Design review of a minibinder against an Atopobiaceae acyl-ACP thioesterase

The target was an acyl-ACP thioesterase from Atopobiaceae.

Target sequence: MYSFDGRVRYSECDEDGRLSLLGLVNYLQDCSTFQSQSLGIGLDFMAAHHFAWFISAWQIEIDELPRFFDPIVVSTWAYSMRRTQAGRCFTISSPEGRTYVQADSLWFVYDTEAKSPVRIPESQLAYAEDTPRLDLPPTKRKLEVEGPYRETRPVTIAEQHLDTNRHVNNAQYIQLACDALEELGEAFEPRRICVQYRQMALLGDLVAPRVHRWQDGACVDLSDGGERSYAVVRLSR

Starting binder sequence: GRKLSEEERKELLKRARKAIEDFMKDWLSGNISVNDVVDLLEDFYDESEELEDEIFDIYEEVMEEARKR

Predicted starting complex, target first:
Amino acid sequence: MYSFDGRVRYSECDEDGRLSLLGLVNYLQDCSTFQSQSLGIGLDFMAAHHFAWFISAWQIEIDELPRFFDPIVVSTWAYSMRRTQAGRCFTISSPEGRTYVQADSLWFVYDTEAKSPVRIPESQLAYAEDTPRLDLPPTKRKLEVEGPYRETRPVTIAEQHLDTNRHVNNAQYIQLACDALEELGEAFEPRRICVQYRQMALLGDLVAPRVHRWQDGACVDLSDGGERSYAVVRLSR
Amino acid sequence: GRKLSEEERKELLKRARKAIEDFMKDWLSGNISVNDVVDLLEDFYDESEELEDEIFDIYEEVMEEARKR
Repeated sequence: MYSFDGRVRYSECDEDGRLSLLGLVNYLQDCSTFQSQSLGIGLDFMAAHHFAWFISAWQIEIDELPRFFDPIVVSTWAYSMRRTQAGRCFTISSPEGRTYVQADSLWFVYDTEAKSPVRIPESQLAYAEDTPRLDLPPTKRKLEVEGPYRETRPVTIAEQHLDTNRHVNNAQYIQLACDALEELGEAFEPRRICVQYRQMALLGDLVAPRVHRWQDGACVDLSDGGERSYAVVRLSR
Repeated sequence: GRKLSEEERKELLKRARKAIEDFMKDWLSGNISVNDVVDLLEDFYDESEELEDEIFDIYEEVMEEARKR
């Protein structure tokens, strides 16, 4: 298990002084990249060996969002390393051990020269440990999107959406989904977020959200304006 | 999870090869994503964990054949 101590920063809060959903996911991603760095298999190692880790899915459970200046402990561990898929859990807790967030995620390895999925390299077994998966429902790789929807204003991907690999930061898809709900006056505070990532968006790409809303939840299909989607975000109370 | 009979293994691998071949046409033409390929492979892995290596071998074989064109 890898952990780091943090404190909710002013820049990471929403208008109510709570850690934003974007800030939440950024803490989880930072925790995993910090672990990679500490093991000597981080960004430089992956670049030199011509592969990258791509995320397939999130499952995020929110018990309570910490507020500005609250101390937090962010933790991560890989609980499963199969031939092509890895499972990784995360927690955000108070220093006293009160749980704020629990998450599970599914990942695969992409060969950046062959531009195709590959077997998880042996070097990546450095993540292996005995910490079990969190007691969460199975994380779904596929989210069903059916029924009537409302369209919201398309968004053009800009520099502020990108990570160091010049792809849209995975956390930004969740923010784009929340923005679409806000545009329709359908926003709510989710206790559960599930994401299916389908294809990467790049600088200048158009995201055309399609919002499916029901009593206790929503599903936002982050469409490319045609028949394909970048991601599907499901939020529920 | 359960162990497959030899006939069940042959049939699953035959289905996997056909599905991967059909999928490869769309992938190389840019019509589907890398994530869609992984989802296809994982669906077969869910049917039998013991055949993960064999299924991935088929994927690599089909990919290499497709790239020669």

All structures and binding effects here were computed, not measured, and could be mistaken.

1. The first round changed binder asparagine 35 to tryptophan and glutamate 42 to valine, both in helix 2. With these changes, predicted binding improved. Asn35 had rested against target Phe108 and Arg198 and hydrogen-bonded to the Tyr197 backbone. Trp35 spread across target Phe54, Phe108, Tyr197, Arg198, Gln199 and Met200 and bonded to the Ile55 backbone. Val42 stayed against target Gln85 and Arg141 but gave up a salt bridge to Arg82 and a hydrogen bond to Thr84. The broad indole ring probably suited its partly aromatic surroundings, though neither change was tested alone. This design became the reference.

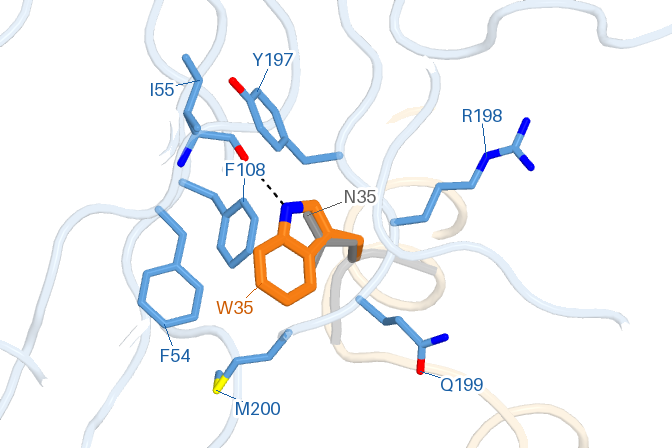
Binder asparagine 35 (gray) to tryptophan (orange), with target residues including Phe54, Ile55, Phe108 and Tyr197 in blue. These views use one predicted model apiece and draw its polar contacts as dashes; the description keeps to bonds found in a majority of the models.

2. Binder isoleucine 32, in a loop, went to tyrosine, and glutamate 52, in helix 3, to isoleucine. Judged against the reference, the variant's predicted hold was looser. Position 32 only grazed target Arg228 either way. Glu52 had lain against target Arg83 and hydrogen-bonded to its backbone, whereas Ile52 merely brushed Arg82 and Thr84. Binder Trp27 and Tyr59 also lost their packing against target Ser116 and Pro117, respectively, so the cost may have been spread across the interface. Neither change was kept.

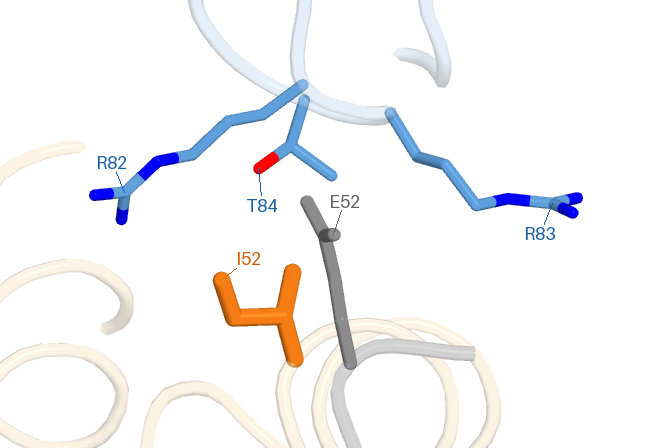
Binder glutamate 52 to isoleucine, beside target Arg82, Arg83 and Thr84.

3. In helix 3, binder glutamate 52 went to leucine and arginine 67 to tyrosine. The prediction flagged a possible affinity loss. Leu52 still leaned on target Arg83 but lacked the backbone hydrogen bond. Arg67 had bonded to target Ser116 and the Ala114 backbone, while Tyr67 found no lasting partner. Losing polar contacts at either end of the helix could account for the result, and both changes were dropped.

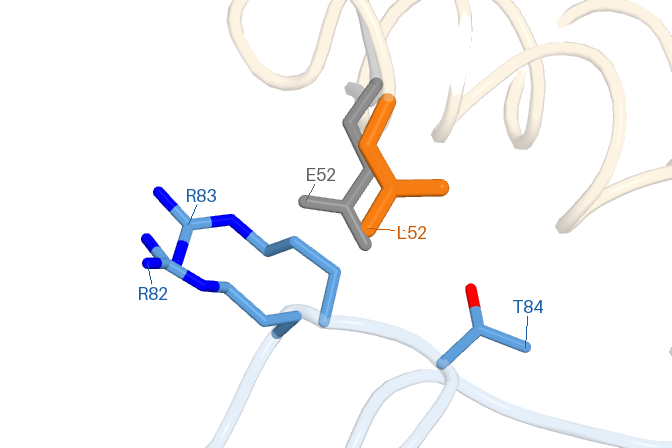
Binder glutamate 52 to leucine, beside target Arg82, Arg83 and Thr84.

4. This round changed binder glutamate 52 to leucine and aspartate 53 to proline. With this pair, predicted binding weakened sharply. Pro53 remained against target Arg83 but lost the aspartate's salt bridges to Arg83 and Arg119, and Leu52 scarcely reached target Thr84. Binder Trp27 lost contact with target Ser116, as did binder Tyr59 with target Pro117. Removing two acids beside these arginines was probably costly, and proline may also have disturbed helix 3. The reference stood.

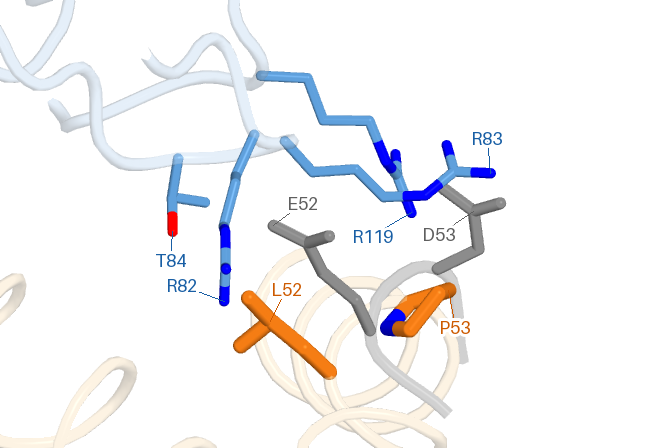
Binder aspartate 53 to proline and glutamate 52 to leucine, with target Arg82, Arg83, Thr84 and Arg119.

5. Binder aspartate 39 went to glutamate in helix 2, and glutamate 60 to tyrosine in helix 3. The modelled hold was neither firmer nor looser than the reference's. Glu39 preserved the salt bridge to target Arg141, while Tyr60 forfeited the one to target Arg119. Nearby, binder Tyr59 and Met63 picked up contacts with target Ser116 as binder Arg67 let go of it, so gains and losses may have cancelled. The changes were not carried forward.

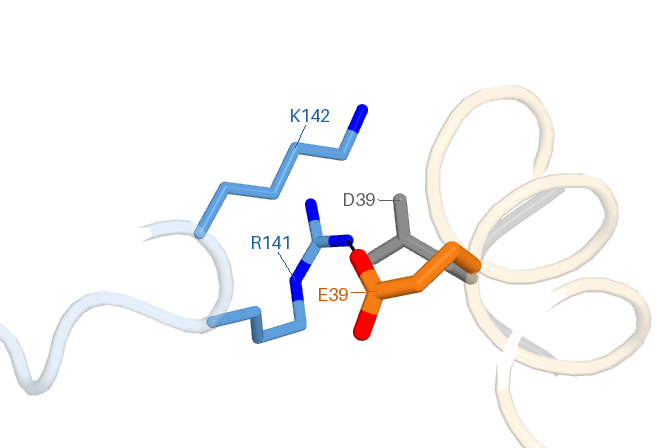
Binder aspartate 39 to glutamate, with target Arg141 and Lys142.

6. Binder valine 34, in helix 2, went to alanine, and glutamate 52 to glutamine. The prediction suggested little effect on affinity. Though smaller, Ala34 still met target Phe108, Tyr110 and Pro117. Gln52 only skimmed target Arg82 and Arg83, which suggested that the hydrogen bond from position 52 was not essential in itself. The reference was retained.

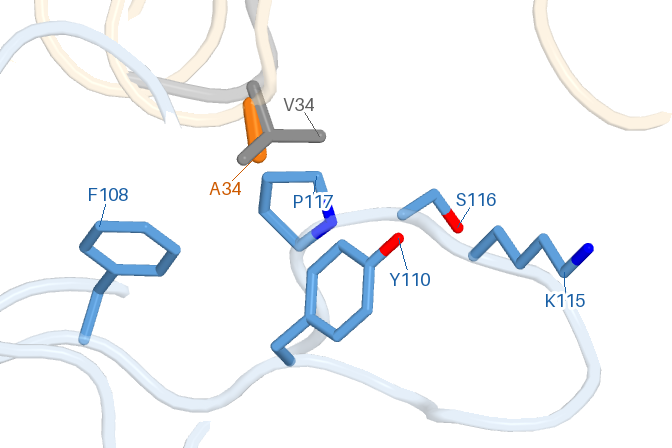
Binder valine 34 to alanine, facing target Phe108, Tyr110 and Pro117.

7. Within helix 2, binder valine 34 went to phenylalanine and tyrosine 45 to arginine. With these changes, computed binding weakened greatly. Phe34 kept the valine's partners and added target Phe54, Val109 and Ser116. Arg45 hydrogen-bonded to target Gln85, where Tyr45 had only brushed target Arg82. However, binder Val42 came away from target Gln85 and Arg141, and binder Ser33 from target Gln199. The bulky ring may have shifted the helix, or the new positive charge may have sat poorly near the target's arginines. Both changes were discarded.

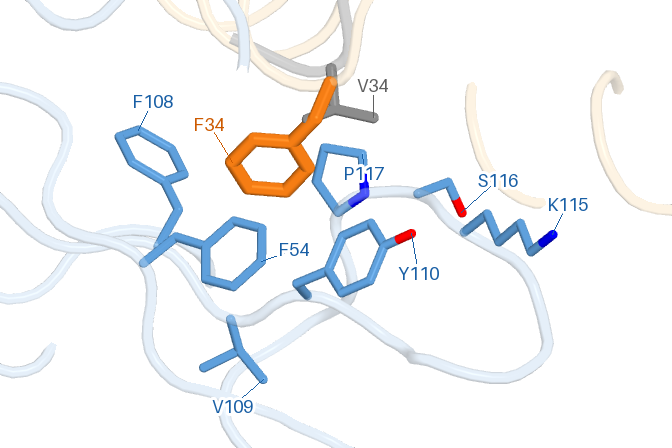
Binder valine 34 to phenylalanine, among target Phe54, Phe108, Tyr110 and Pro117.

8. Binder asparagine 31, in the loop before helix 2, went to leucine, and glutamate 52 to aspartate. Against the reference, the predicted hold was about the same. Position 31 remained at the fringe of target Arg228. Asp52 exchanged the contacts with target Arg83 for a salt bridge to Arg82, so a shorter acid apparently suited this basic loop too. Neither change was adopted.

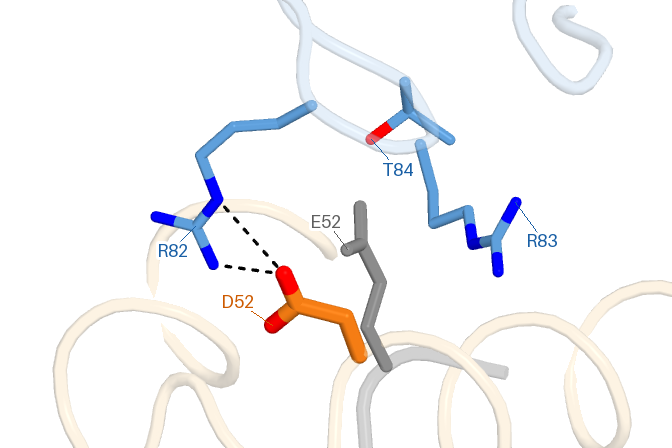
Binder glutamate 52 to aspartate, beside target Arg82, Arg83 and Thr84.

9. This round changed binder tryptophan 35 to phenylalanine and, in the loop after helix 2, glutamate 49 to aspartate. The prediction pointed to roughly unchanged affinity. Phe35 lost target Met200 and the Ile55 hydrogen bond but gained Ser56 and still covered Phe54, Phe108, Tyr197, Arg198 and Gln199. Aromatic coverage therefore seemed to matter more than the indole's hydrogen bond. Either acid at position 49 only grazed target Arg82. The reference stayed in place.

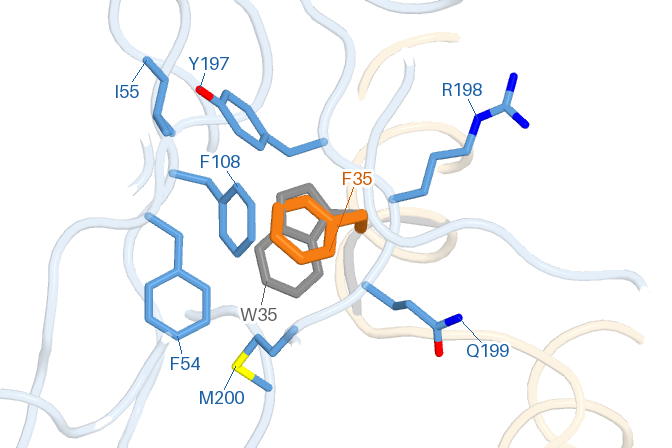
Binder tryptophan 35 to phenylalanine, among target Phe54, Phe108, Tyr197 and Met200.

10. In helix 3, binder phenylalanine 56 went to methionine and aspartate 57 to methionine. With both in place, predicted binding held steady. Met56 lay against target Thr84, Val118 and Arg119 as the ring had, its flexible nonpolar chain apparently an adequate substitute. Met57 gave up a salt bridge to target Arg119 with no evident net cost. The pair was set aside.

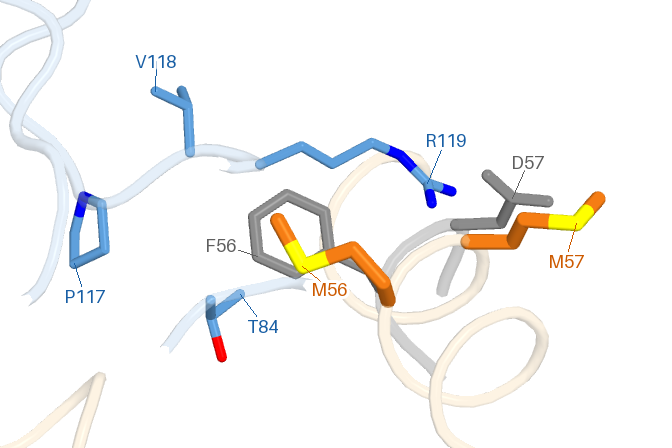
Binder phenylalanine 56 and aspartate 57 each to methionine, with target Thr84, Val118 and Arg119.

11. Binder asparagine 31 went to serine and phenylalanine 56 to tyrosine. Judged against the reference, the expected hold was neither firmer nor looser. Ser31 made a backbone-mediated hydrogen bond with target Arg228. Tyr56 kept the ring's contacts and added a hydrogen bond to the target's Arg119 backbone. Such bonds may only have repaid the cost of taking polar groups out of water. The reference was unchanged.

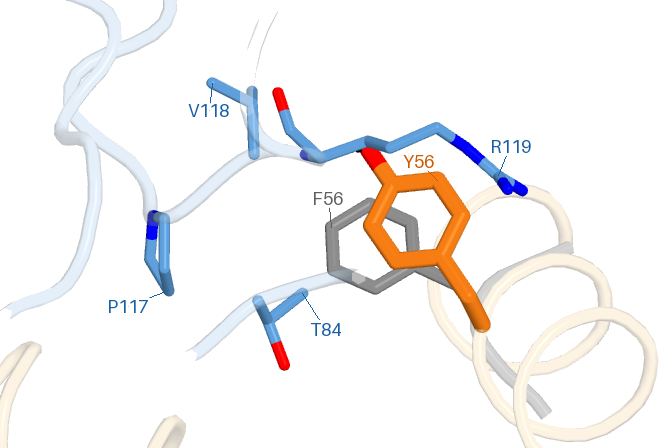
Binder phenylalanine 56 to tyrosine, with target Thr84, Val118 and Arg119.

12. Binder tyrosine 45 went to phenylalanine and phenylalanine 56 to leucine. The prediction flagged no clear shift in affinity. Phe45 settled against target Thr84, and Leu56 traded target Val118 for Arg83 while keeping Thr84 and Arg119. Binder Val42 lost touch with target Gln85. Position 56 appeared to accept sizeable hydrophobic side chains of several shapes. Neither change was kept.

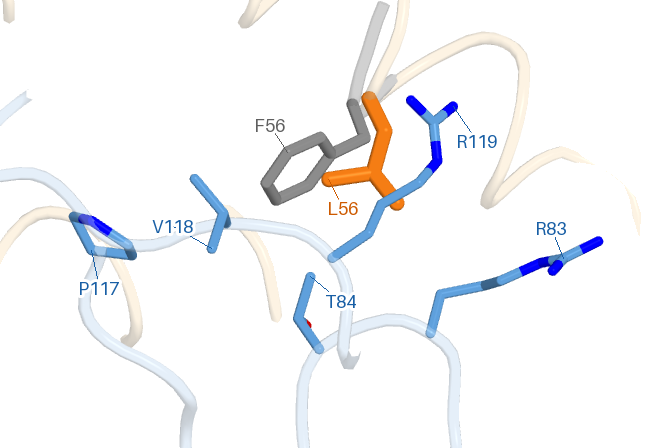
Binder phenylalanine 56 to leucine, with target Arg83, Thr84, Val118 and Arg119.

13. This round changed binder tryptophan 35 to isoleucine and glutamate 52 to tyrosine. With these changes, predicted binding fell steeply. Ile35 reached only target Ser56, Phe108 and Arg198, leaving much of the tryptophan's patch uncovered. Tyr52 lay against target Arg83 and Thr84 and hydrogen-bonded to the latter, but carried no charge. Binder Ser33 and Tyr59 lost packing with target Gln199 and Pro117, respectively. The smaller side chain at 35 was a plausible cause, though Tyr52 may have contributed. The variant was dropped.

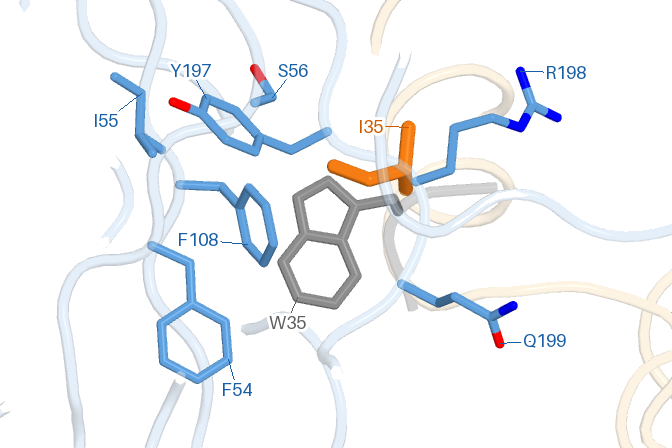
Binder tryptophan 35 to isoleucine, among target Phe54, Ser56, Phe108 and Arg198.

14. Binder phenylalanine 56 went to glutamate and glutamate 60 to alanine. The modelled hold was looser than the reference's. Glu56 formed a salt bridge to target Arg119 but left Thr84 and Val118, and Ala60 lost its predecessor's bridge to that same arginine. Binder Tyr59 and Arg67 also released target Pro117 and Ser116, respectively. Moving the charge apparently did not make up for the lost nonpolar contact. The reference stood.

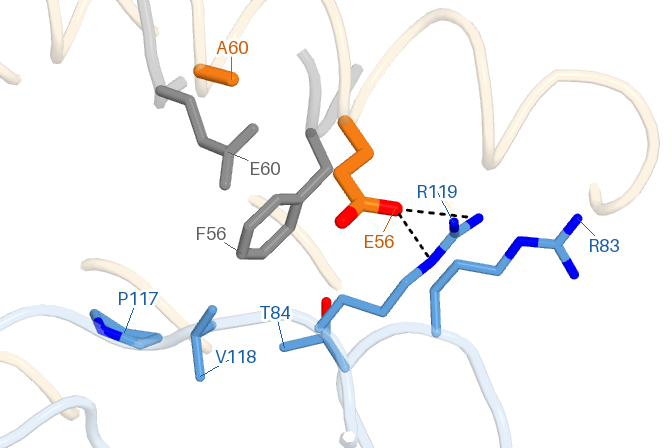
Binder phenylalanine 56 to glutamate and glutamate 60 to alanine, with target Thr84, Pro117, Val118 and Arg119.

15. Binder valine 42 went to alanine and glutamate 49 to valine. The prediction suggested that affinity stayed about level. Ala42 still touched target Arg141 but no longer reached Gln85, and position 49 remained marginal to target Arg82. Neither the valine's extra bulk nor this loop charge seemed to be needed. The changes were not carried forward.

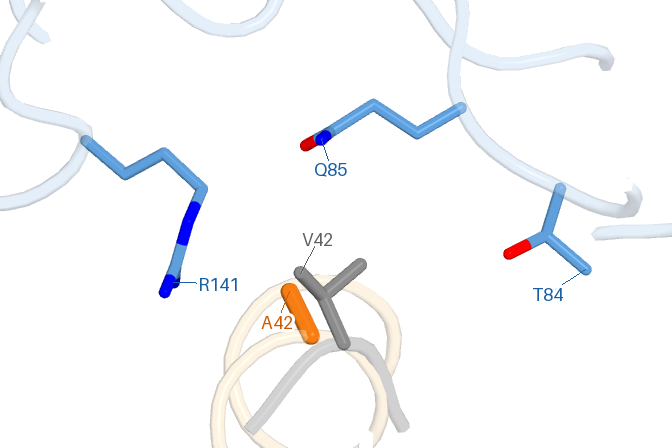
Binder valine 42 to alanine, with target Thr84, Gln85 and Arg141.

16. Binder aspartate 39 went to asparagine and, in helix 3, methionine 63 to leucine. With this pair, predicted binding improved. Asn39 replaced the salt bridge to target Arg141 with hydrogen bonds, including one involving backbone, and stayed against Lys142. Leu63, like the methionine, only skirted target Ser116, while binder Arg67 lost its packing against target Ala114 and its bond to Ser116. The contacts did not clearly explain the gain or show which change produced it. This design became the reference.

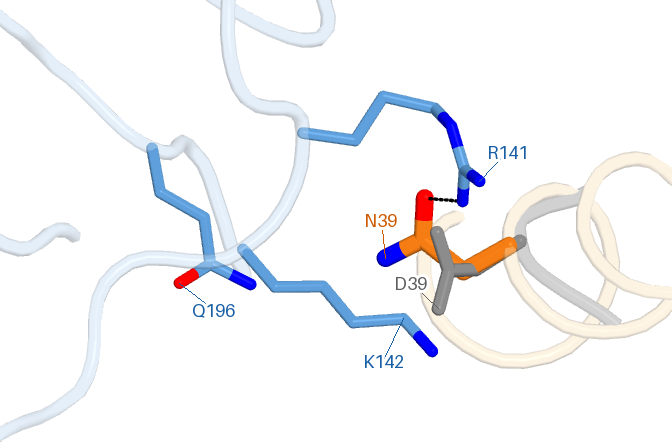
Binder aspartate 39 to asparagine, with target Arg141, Lys142 and Gln196.

17. Binder tryptophan 35 went to isoleucine and valine 42 to tyrosine. Judged against the new reference, the predicted hold was looser. Ile35 kept target Phe108, Tyr197 and Arg198 but lost Phe54, Gln199, Met200 and the Ile55 hydrogen bond. Tyr42 added packing and a backbone hydrogen bond at target Thr84. Meanwhile binder Val34 left target Phe108, and binder Asn39 lost target Lys142 and part of its bonding to Arg141. As in round 13, isoleucine seemed a poor replacement for the aromatic ring, though again it was not tested alone. Neither change was kept.

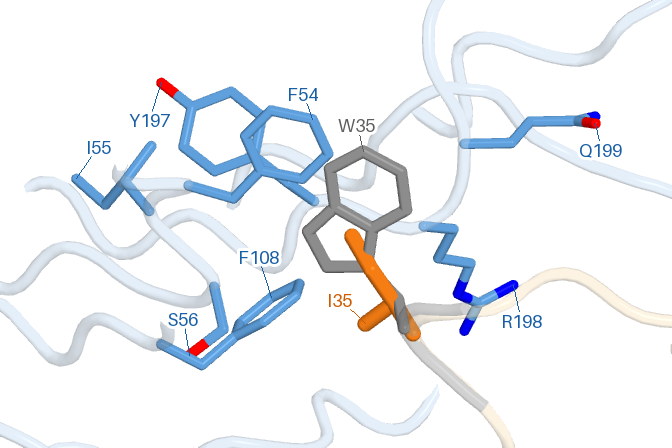
Binder tryptophan 35 to isoleucine, with target Phe54, Phe108, Tyr197 and Arg198.

The best design was that of round 16, which was predicted to bind far better than the start. It carried asparagine 35 to tryptophan, aspartate 39 to asparagine, glutamate 42 to valine and methionine 63 to leucine, and its interface was modelled with confidence.

Final binder sequence: GRKLSEEERKELLKRARKAIEDFMKDWLSGNISVWDVVNLLVDFYDESEELEDEIFDIYEEVLEEARKR

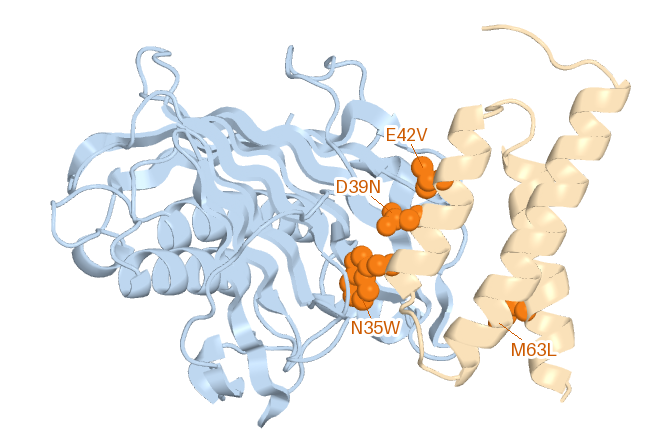
The final complex, with the target in pale blue, the binder in pale orange and side chains that differ from the start as orange spheres.

The predictions favored a nonpolar core bordered by acidic and polar side chains. At binder position 35 they preferred an aromatic ring, tryptophan or phenylalanine, spanning target Phe54, Phe108 and Tyr197 to Gln199. Beside it, position 34 did best with valine or alanine, while binder Trp27, Val38 and Tyr59 gathered around target Pro117. Position 56 accepted phenylalanine, tyrosine, methionine or leucine against target Thr84 and Arg119, and valine or alanine sufficed at 42.

At the border, the favored design set binder Asp53 against target Arg83 and Arg119, and binder Asn39, Asp43 and Asp46 against target Arg141. Glutamate, aspartate or glutamine served at binder position 52, while the salt bridges from 57 and 60 each appeared dispensable. Because the changes came in pairs, the things to avoid remained inferences: isoleucine at 35, phenylalanine at 34 together with arginine at 45, hydrophobic or aromatic residues at 52, proline at 53, and glutamate at 56 together with alanine at 60.